How does a helical binder grip a surface made of strands, a loop and a neighbouring helix? This site mixes aromatic rings, charged side chains and backbone polar groups, so a binder must cover nonpolar surface while replacing the hydrogen bonds to water that it displaces.

The target is a PadR-family transcriptional regulator from Sulfobacillus: MPNLKRYQTGKHLEAFVLLLLYQEPDHGGHLLSRLSAMLPKEWTVDSGRIYRLLRELEEDSCLTSSWVTEDNGAPTRQYQITPEGKARLDAWAQEMEVKQASLATFLTKYHEITALSSGHDAATVQAHREQS

The starting design is a 67-residue minibinder: SEPLEGESPEERERRERYERLMRRARALARYIQRLQREGAEKNKEEIRRLTDALERFLPYIGFVFNN

Here is the predicted structure of the unmutated complex.
Amino acid sequence: MPNLKRYQTGKHLEAFVLLLLYQEPDHGGHLLSRLSAMLPKEWTVDSGRIYRLLRELEEDSCLTSSWVTEDNGAPTRQYQITPEGKARLDAWAQEMEVKQASLATFLTKYHEITALSSGHDAATVQAHREQS
Amino acid sequence: SEPLEGESPEERERRERYERLMRRARALARYIQRLQREGAEKNKEEIRRLTDALERFLPYIGFVFNN
């Protein structure tokens, strides 16, 4: 079986963190919950990785943070994206567009090629997995 | 503080300790907020050190409440 390491999506994780913080300021616990709900189940979001990523992004001036307190609640550390962080998010979006096109091309070719092998003779049909 | 309904003396002591520790955590958080308002760049290293301490302290408070 392929060895799928749950942590190898770290750079993709940065993009999603910046995207969610562009939408609104947030704290690490809620970000972890939101990321876990939106990403594929095959991608395990590690809490330690999220907190290290938040720290690294703040060190890179891509985020700022402040403490939020209420009279009776636990303090939370709220993160906010900066203009530098927005620029990095935009760069990620450009990279994601290129990757999306590449993945689409691969999957199209995969289905075309494997459908021809499975169908024995589909010389008049170019659509993969389609009957003919 | 006053006992809660059905609360044992041991549960009350644990809750009161948790409340005391949480008040300290909130006080530290408010102090960090003041340092940021007075000058986030000027106070950058102190804010970082105190934030690291508070981030270690908060999980500890949760552990105390569960024991």
């Amino acid at each position: 079986m392929p060895n799928l390491k749950r942590y190898q999506t770290g750079k993709h994780l940065e993009a999603f963190v910046l995207l969610l913080l562009y939408q609104e300021p947030d704290h690490g616990g809620h970000l972890l919950s939101r990321l876990s709900a939106m990403l594929p189940k095959e991608w395990t979001v590690d809490s330690g990785r999220i907190y290290r990523l938040l720290r690294e992004l703040e060190e890179d001036s891509c985020l700022t943070s402040s403490w939020v307190t209420e009279d009776n609640g636990a303090p939370t550390r709220q993160y906010q994206i900066t203009p530098e962080g927005k620029a990095r998010l935009d760069a990620w979006a450009q990279e994601m567009e290129v990757k999306q096109a590449s993945l689409a091309t691969f999957l199209t070719k995969y289905h075309e090629i494997t459908a021809l092998s499975s169908g024995h003779d589909a010389a008049t049909v170019q659509a993969h997995r389609e009957q003919s | 503080s006053e006992p809660l309904e059905g609360e044992s003396p041991e549960e009350r002591e644990r809750r009161e300790r948790y409340e005391r520790l949480m008040r300290r955590a909130r006080a530290l958080a408010r102090y960090i907020q003041r340092l940021q308002r007075e000058g986030a760049e000027k106070n950058k290293e102190e804010i970082r050190r105190l934030t690291d301490a508070l981030e270690r302290f908060l999980p500890y408070i949760g552990f105390v409440f569960n024991n």

All structures and outcomes here are computed, with each effect inferred by comparing predicted interfaces, and nothing is measured. Mutations are always in the binder. Each mutant is built from and compared with the reference, the best design up to that point.

## Mutant 1: E55Y

E55, in the binder's second helix, lies against target W67 and forms a salt bridge with target R77. With tyrosine here, predicted binding is much weaker, and the model cannot place the binder reliably. In this background, a bulky neutral ring apparently cannot make up for the lost charge pair.

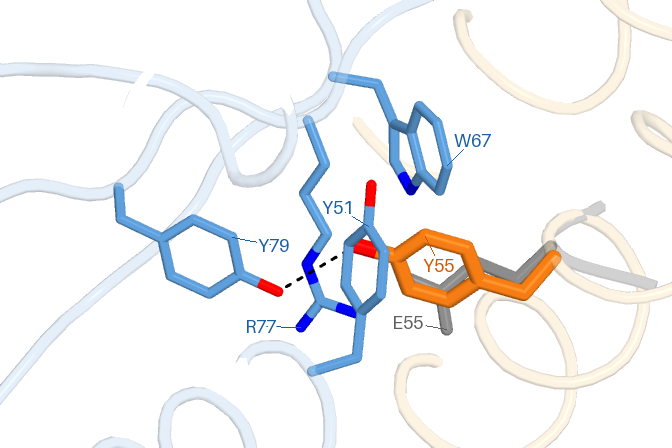
E55Y near target Y51, W67, R77 and Y79, with the old side chain gray, the new one orange and the target blue. Only one of the repeated predictions is pictured each time, with dashes for its possible hydrogen bonds; the discussion ignores those that don't recur across predictions.

## Mutant 2: T51N

T51, also in helix 2, hydrogen-bonds to target W67 and touches both that ring and target R77. Predicted binding is stronger, and this mutant becomes the reference. Asparagine keeps the hydrogen bond and the R77 contact but gives up the packing against W67. Its amide may offer better bonding geometry, though the contacts alone do not explain the gain.

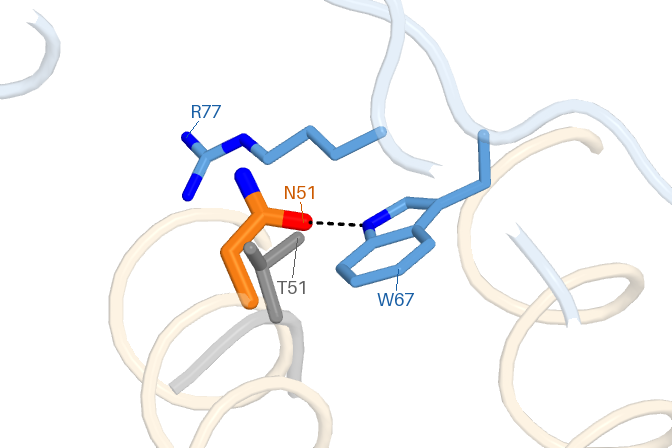
T51N beside target W67 and R77.

## Mutant 3: R30K, Q33R, E55R

In helix 1, R30 grazes target T69 and Q33 hydrogen-bonds to the backbone of target W67, while E55 in helix 2 pairs with target R77. The combination gives much weaker predicted binding and no dependable placement. A positive charge facing R77 is a plausible cause, as is disturbing the backbone bond, but the effects cannot be separated.

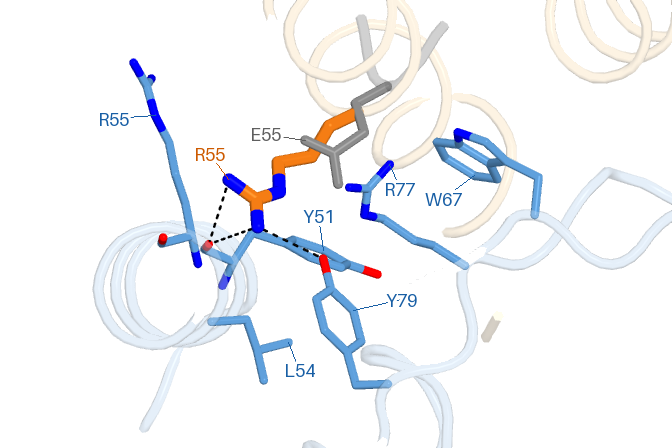
E55R among target Y51, L54, R55, W67, R77 and Y79.

## Mutant 4: I32K, R48F, L54V

Binder I32 and L54 rest against target W67, and binder R48 forms a salt bridge with target E59. Predicted binding is far weaker, with the binder's position left uncertain. Lysine brings charge to a nonpolar contact, phenylalanine cannot form the salt bridge, and valine is less suited to a helix. Any of these could contribute.

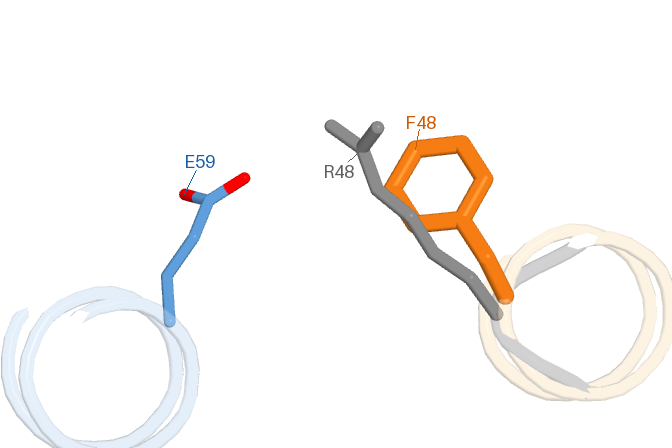
R48F near target E59, with the mutant overlaid on the earlier design's pose.

## Mutant 5: R26N, E55Y, P59A

R26, in helix 1, reaches the target loop, touching D71, N72 and P75 and hydrogen-bonding to the D71 and G73 backbone. Binder E55 still meets target W67 and R77, and binder P59 has no lasting contact. Together the mutations make predicted binding stronger, and all three pass into the new reference.

N26 now nestles against target T69, E70 and P75 and bonds to the E70 and G73 backbone. Binder M22 gains contact with target G73, R23 with N72, and R30 with T69. Binder Y55 lies against target Y51, while A59 stays out of contact.

The shorter amide may let the loop settle closer, and removing proline may steady helix 2, but no single mutation can be credited. E55Y, so costly in mutant 1, evidently depends on its background.

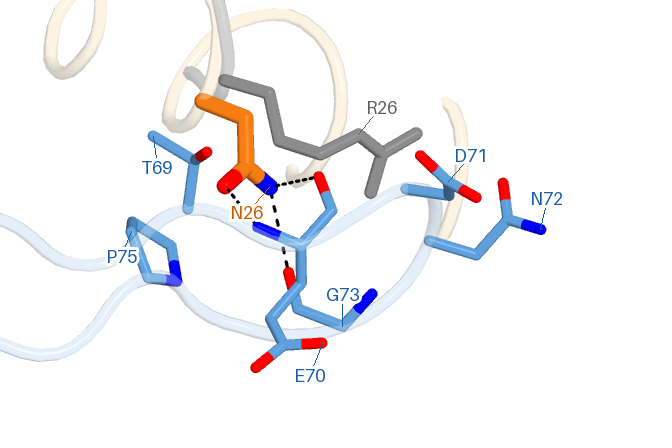
R26N at the target loop, showing T69, E70, D71, N72, G73 and P75.

## Mutant 6: R20E, E46L, G62S

None of these binder residues has a persistent target contact. Predicted binding is essentially unchanged, and the reference stays. The replacements make no contacts either. Hydrogen bonds from binder R23 to target N72 and from binder R30 to the target E70 backbone disappear, which suggests that they contribute little.

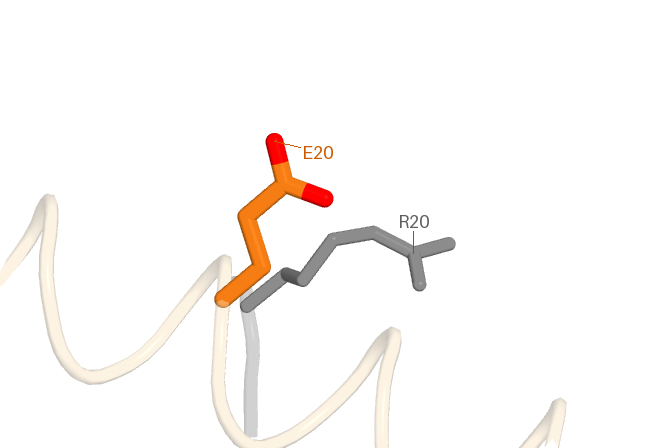
R20E, with no target residue close enough to draw.

## Mutant 7: M22R, Q33L, D52E

Binder M22 covers target G73 and A74, and Q33 bonds to the target W67 backbone. Binder D52 hydrogen-bonds to target Y51 and pairs with target R55. The result is much weaker predicted binding.

R22 keeps the loop contacts and adds a bond to the target D71 backbone, but L33 only brushes the target and E52 loses steady contact. Binder Q36 also loses its bond to the target S65 backbone, as R23 and R30 do theirs to the loop. The likely cost lies in the lost polar anchors: leucine's side chain cannot hydrogen-bond, and glutamate may be too long to replace aspartate.

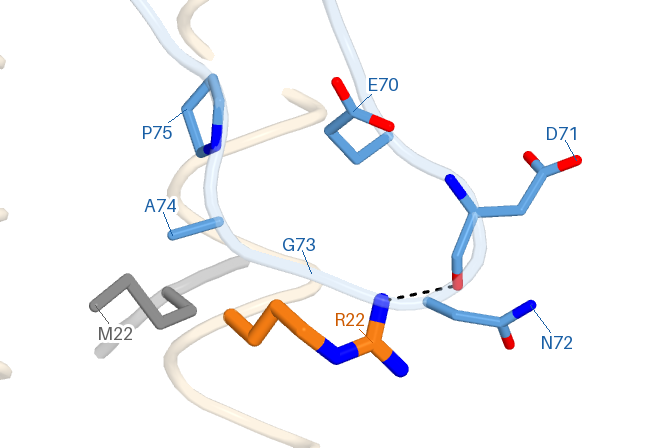
M22R beside target loop residues E70 through P75.

## Mutant 8: E45R

E45 sits in binder helix 2 without a steady target partner. Reversing its charge leaves predicted binding about the same. Arginine finds no partner either, which probably explains the indifference, and it is not kept.

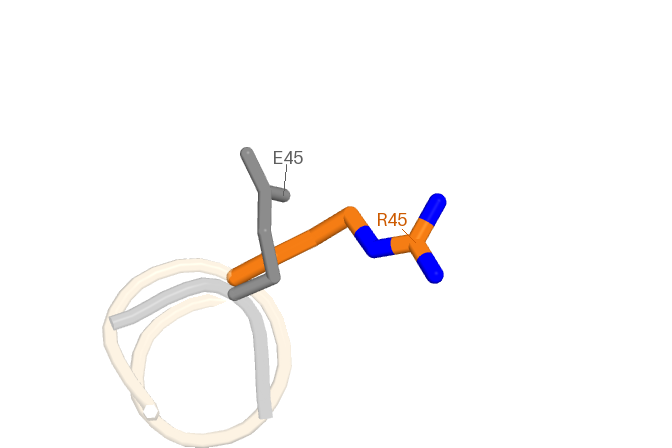
E45R, with no target residue within drawing range.

## Mutant 9: N26T, Q36N, L58I

Binder N26 bonds to the target loop's backbone, Q36 bonds to the backbone of target S65, and L58 lies against target W67 and P75. Predicted binding becomes much weaker. I58 preserves its contacts, but T26 touches only T69, N36 loses its hold, and binder M22, R23 and R30 lose loop contacts. The shorter polar side chains probably cannot reach their backbone partners.

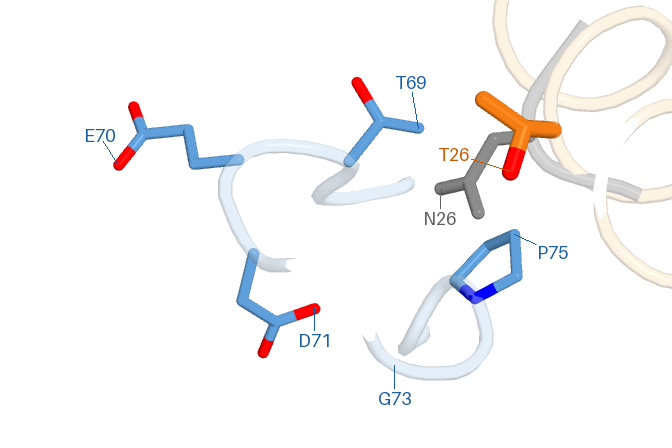
N26T with target T69, E70, D71, G73 and P75.

## Mutant 10: N51D

Binder N51 hydrogen-bonds to target W67 and touches target R77. With aspartate, predicted binding is weaker. D51 keeps both interactions and even adds a salt bridge to R77. The R23 and R30 hydrogen bonds vanish, but that was tolerated in mutant 6, so the contacts leave the result unexplained. Stripping water from a carboxylate may cost more than the salt bridge returns.

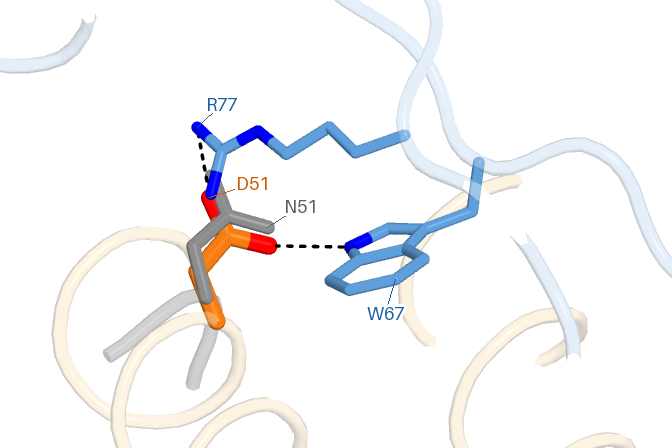
N51D next to target W67 and R77.

## Mutant 11: L54A, F57L, G62S

Binder L54 touches target W67, whereas F57 and G62 have no regular contacts. Predicted binding hardly moves, so the reference stands. A54 still reaches W67, and L57 and S62 remain out of contact. Binder Y55 gains a hydrogen bond to target S47, while M22, R23 and N26 shed some loop contacts. Position 54 seems not to need a large side chain, at least in this combination.

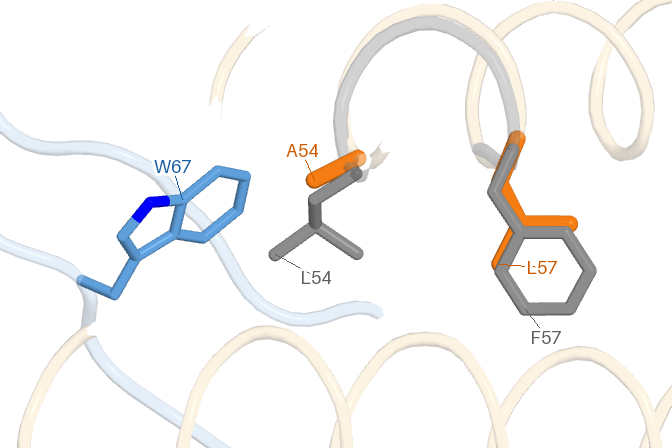
L54A and F57L, shown with target W67.

## Mutant 12: A29H

A29, in binder helix 1, fits against target W67 and P75. Histidine makes predicted binding far weaker, and no trustworthy complex emerges. The space that holds a methyl group between these rings is probably too small for an imidazole.

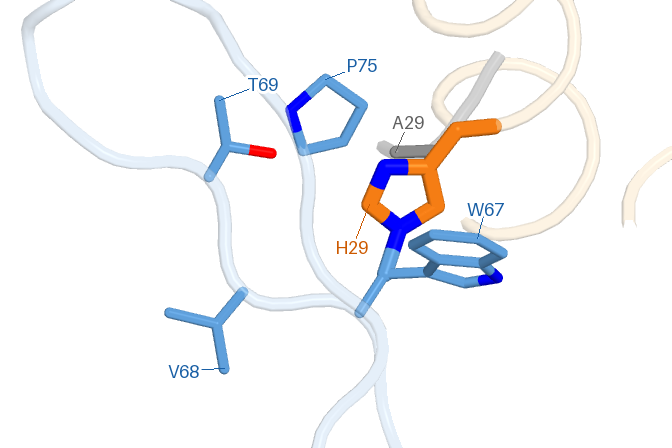
A29H among target W67, V68, T69 and P75.

## Mutant 13: E19D, R23Q, Y55H

Binder E19 skims target N72, R23 hydrogen-bonds to it, and Y55 leans on target Y51. There is no appreciable change in predicted binding, and the mutations are dropped. D19 and Q23 lose touch with the target, and binder R30 loses its backbone bond, but H55 keeps the Y51 contact. Either ring appears adequate there.

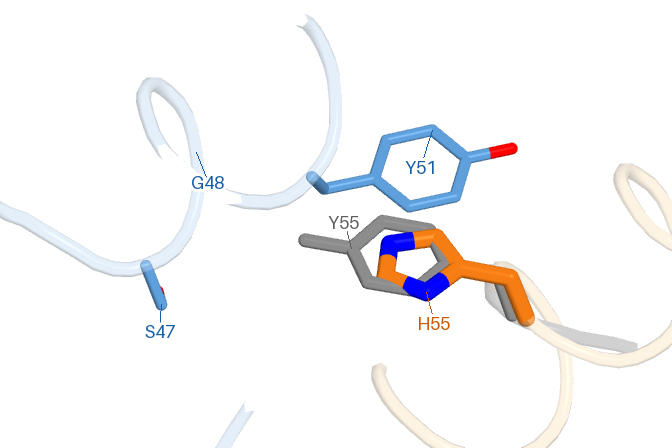
Y55H near target S47, G48 and Y51.

## Mutant 14: E2P

E2 lies in the binder's N-terminal loop and makes no stable target contact. Predicted binding stays level, leaving the reference in place. Proline is equally uninvolved, as expected outside the interface.

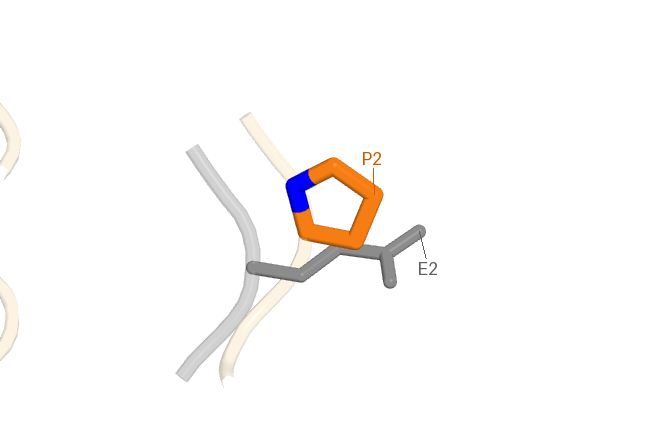
E2P, with no target residue near enough to show.

## Mutant 15: A29L, Q33V, N51L

Binder A29 meets target W67 and P75, Q33 bonds to the W67 backbone, and N51 also hydrogen-bonds to W67. With all three replaced, predicted binding is much weaker and the docking is unreliable. Leucine may crowd position 29, as histidine seemed to, and the other replacements cannot form side-chain hydrogen bonds. Their individual shares are unknown.

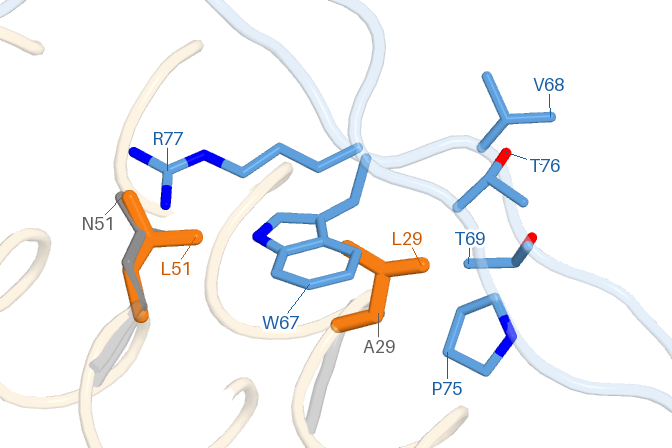
A29L and N51L overlaid on the earlier design's pose, with target W67, V68, T69, P75, T76 and R77.

## Mutant 16: N26V

Binder N26 touches target T69, E70 and P75 and bonds to the E70 and G73 backbone. Valine gives weaker predicted binding. It retains contact with T69 and P75 but loses the backbone bonds, and binder M22, R23 and R30 also lose loop interactions. This single mutation supports the inference that hydrogen bonding from position 26 helps hold the loop.

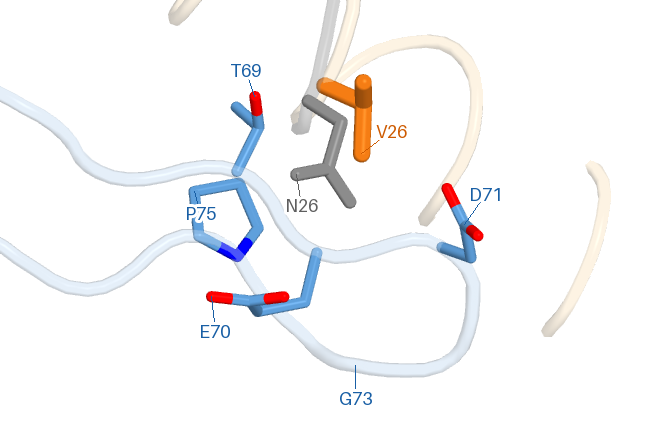
N26V facing target T69, E70, D71, G73 and P75.

## What this target wants

The best design overall is mutant 5, which carries R26N, T51N, E55Y and P59A. Its interface is modelled with confidence, and its predicted binding is much stronger than that of the starting design.

Its sequence is: SEPLEGESPEERERRERYERLMRRANALARYIQRLQREGAEKNKEEIRRLNDALYRFLAYIGFVFNN

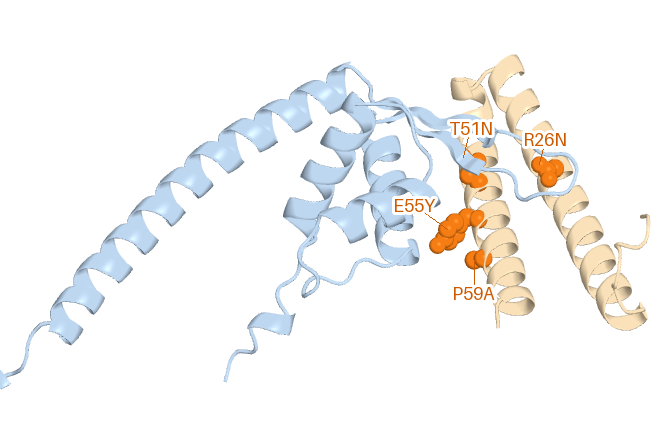
The final complex, with the target pale blue, the binder pale orange and the side chains that differ from the start as orange spheres.

The predictions favor a close nonpolar fit around target W67 and P75, supplied by binder A25, A29, I32, L54 and L58, with M22 covering the loop at G73 and A74. Position 29 should stay small, while position 54 appears to accept alanine.

Around this patch, they favor neutral amides: binder N26 for the loop backbone and N51 for target W67. Binder Q33 and Q36, which bond to the strand backbone, also look worth keeping, as do D52 facing target Y51 and R55, and R48 facing target E59, although these four were changed only alongside other mutations. In the final background, tyrosine or histidine at binder position 55 suits target Y51.

The predictions argue against bulk at position 29, a negative charge at 51, and shortening the hydrogen-bonding amides or replacing them with nonpolar groups. Changes confined to positions outside the interface offer little predicted gain.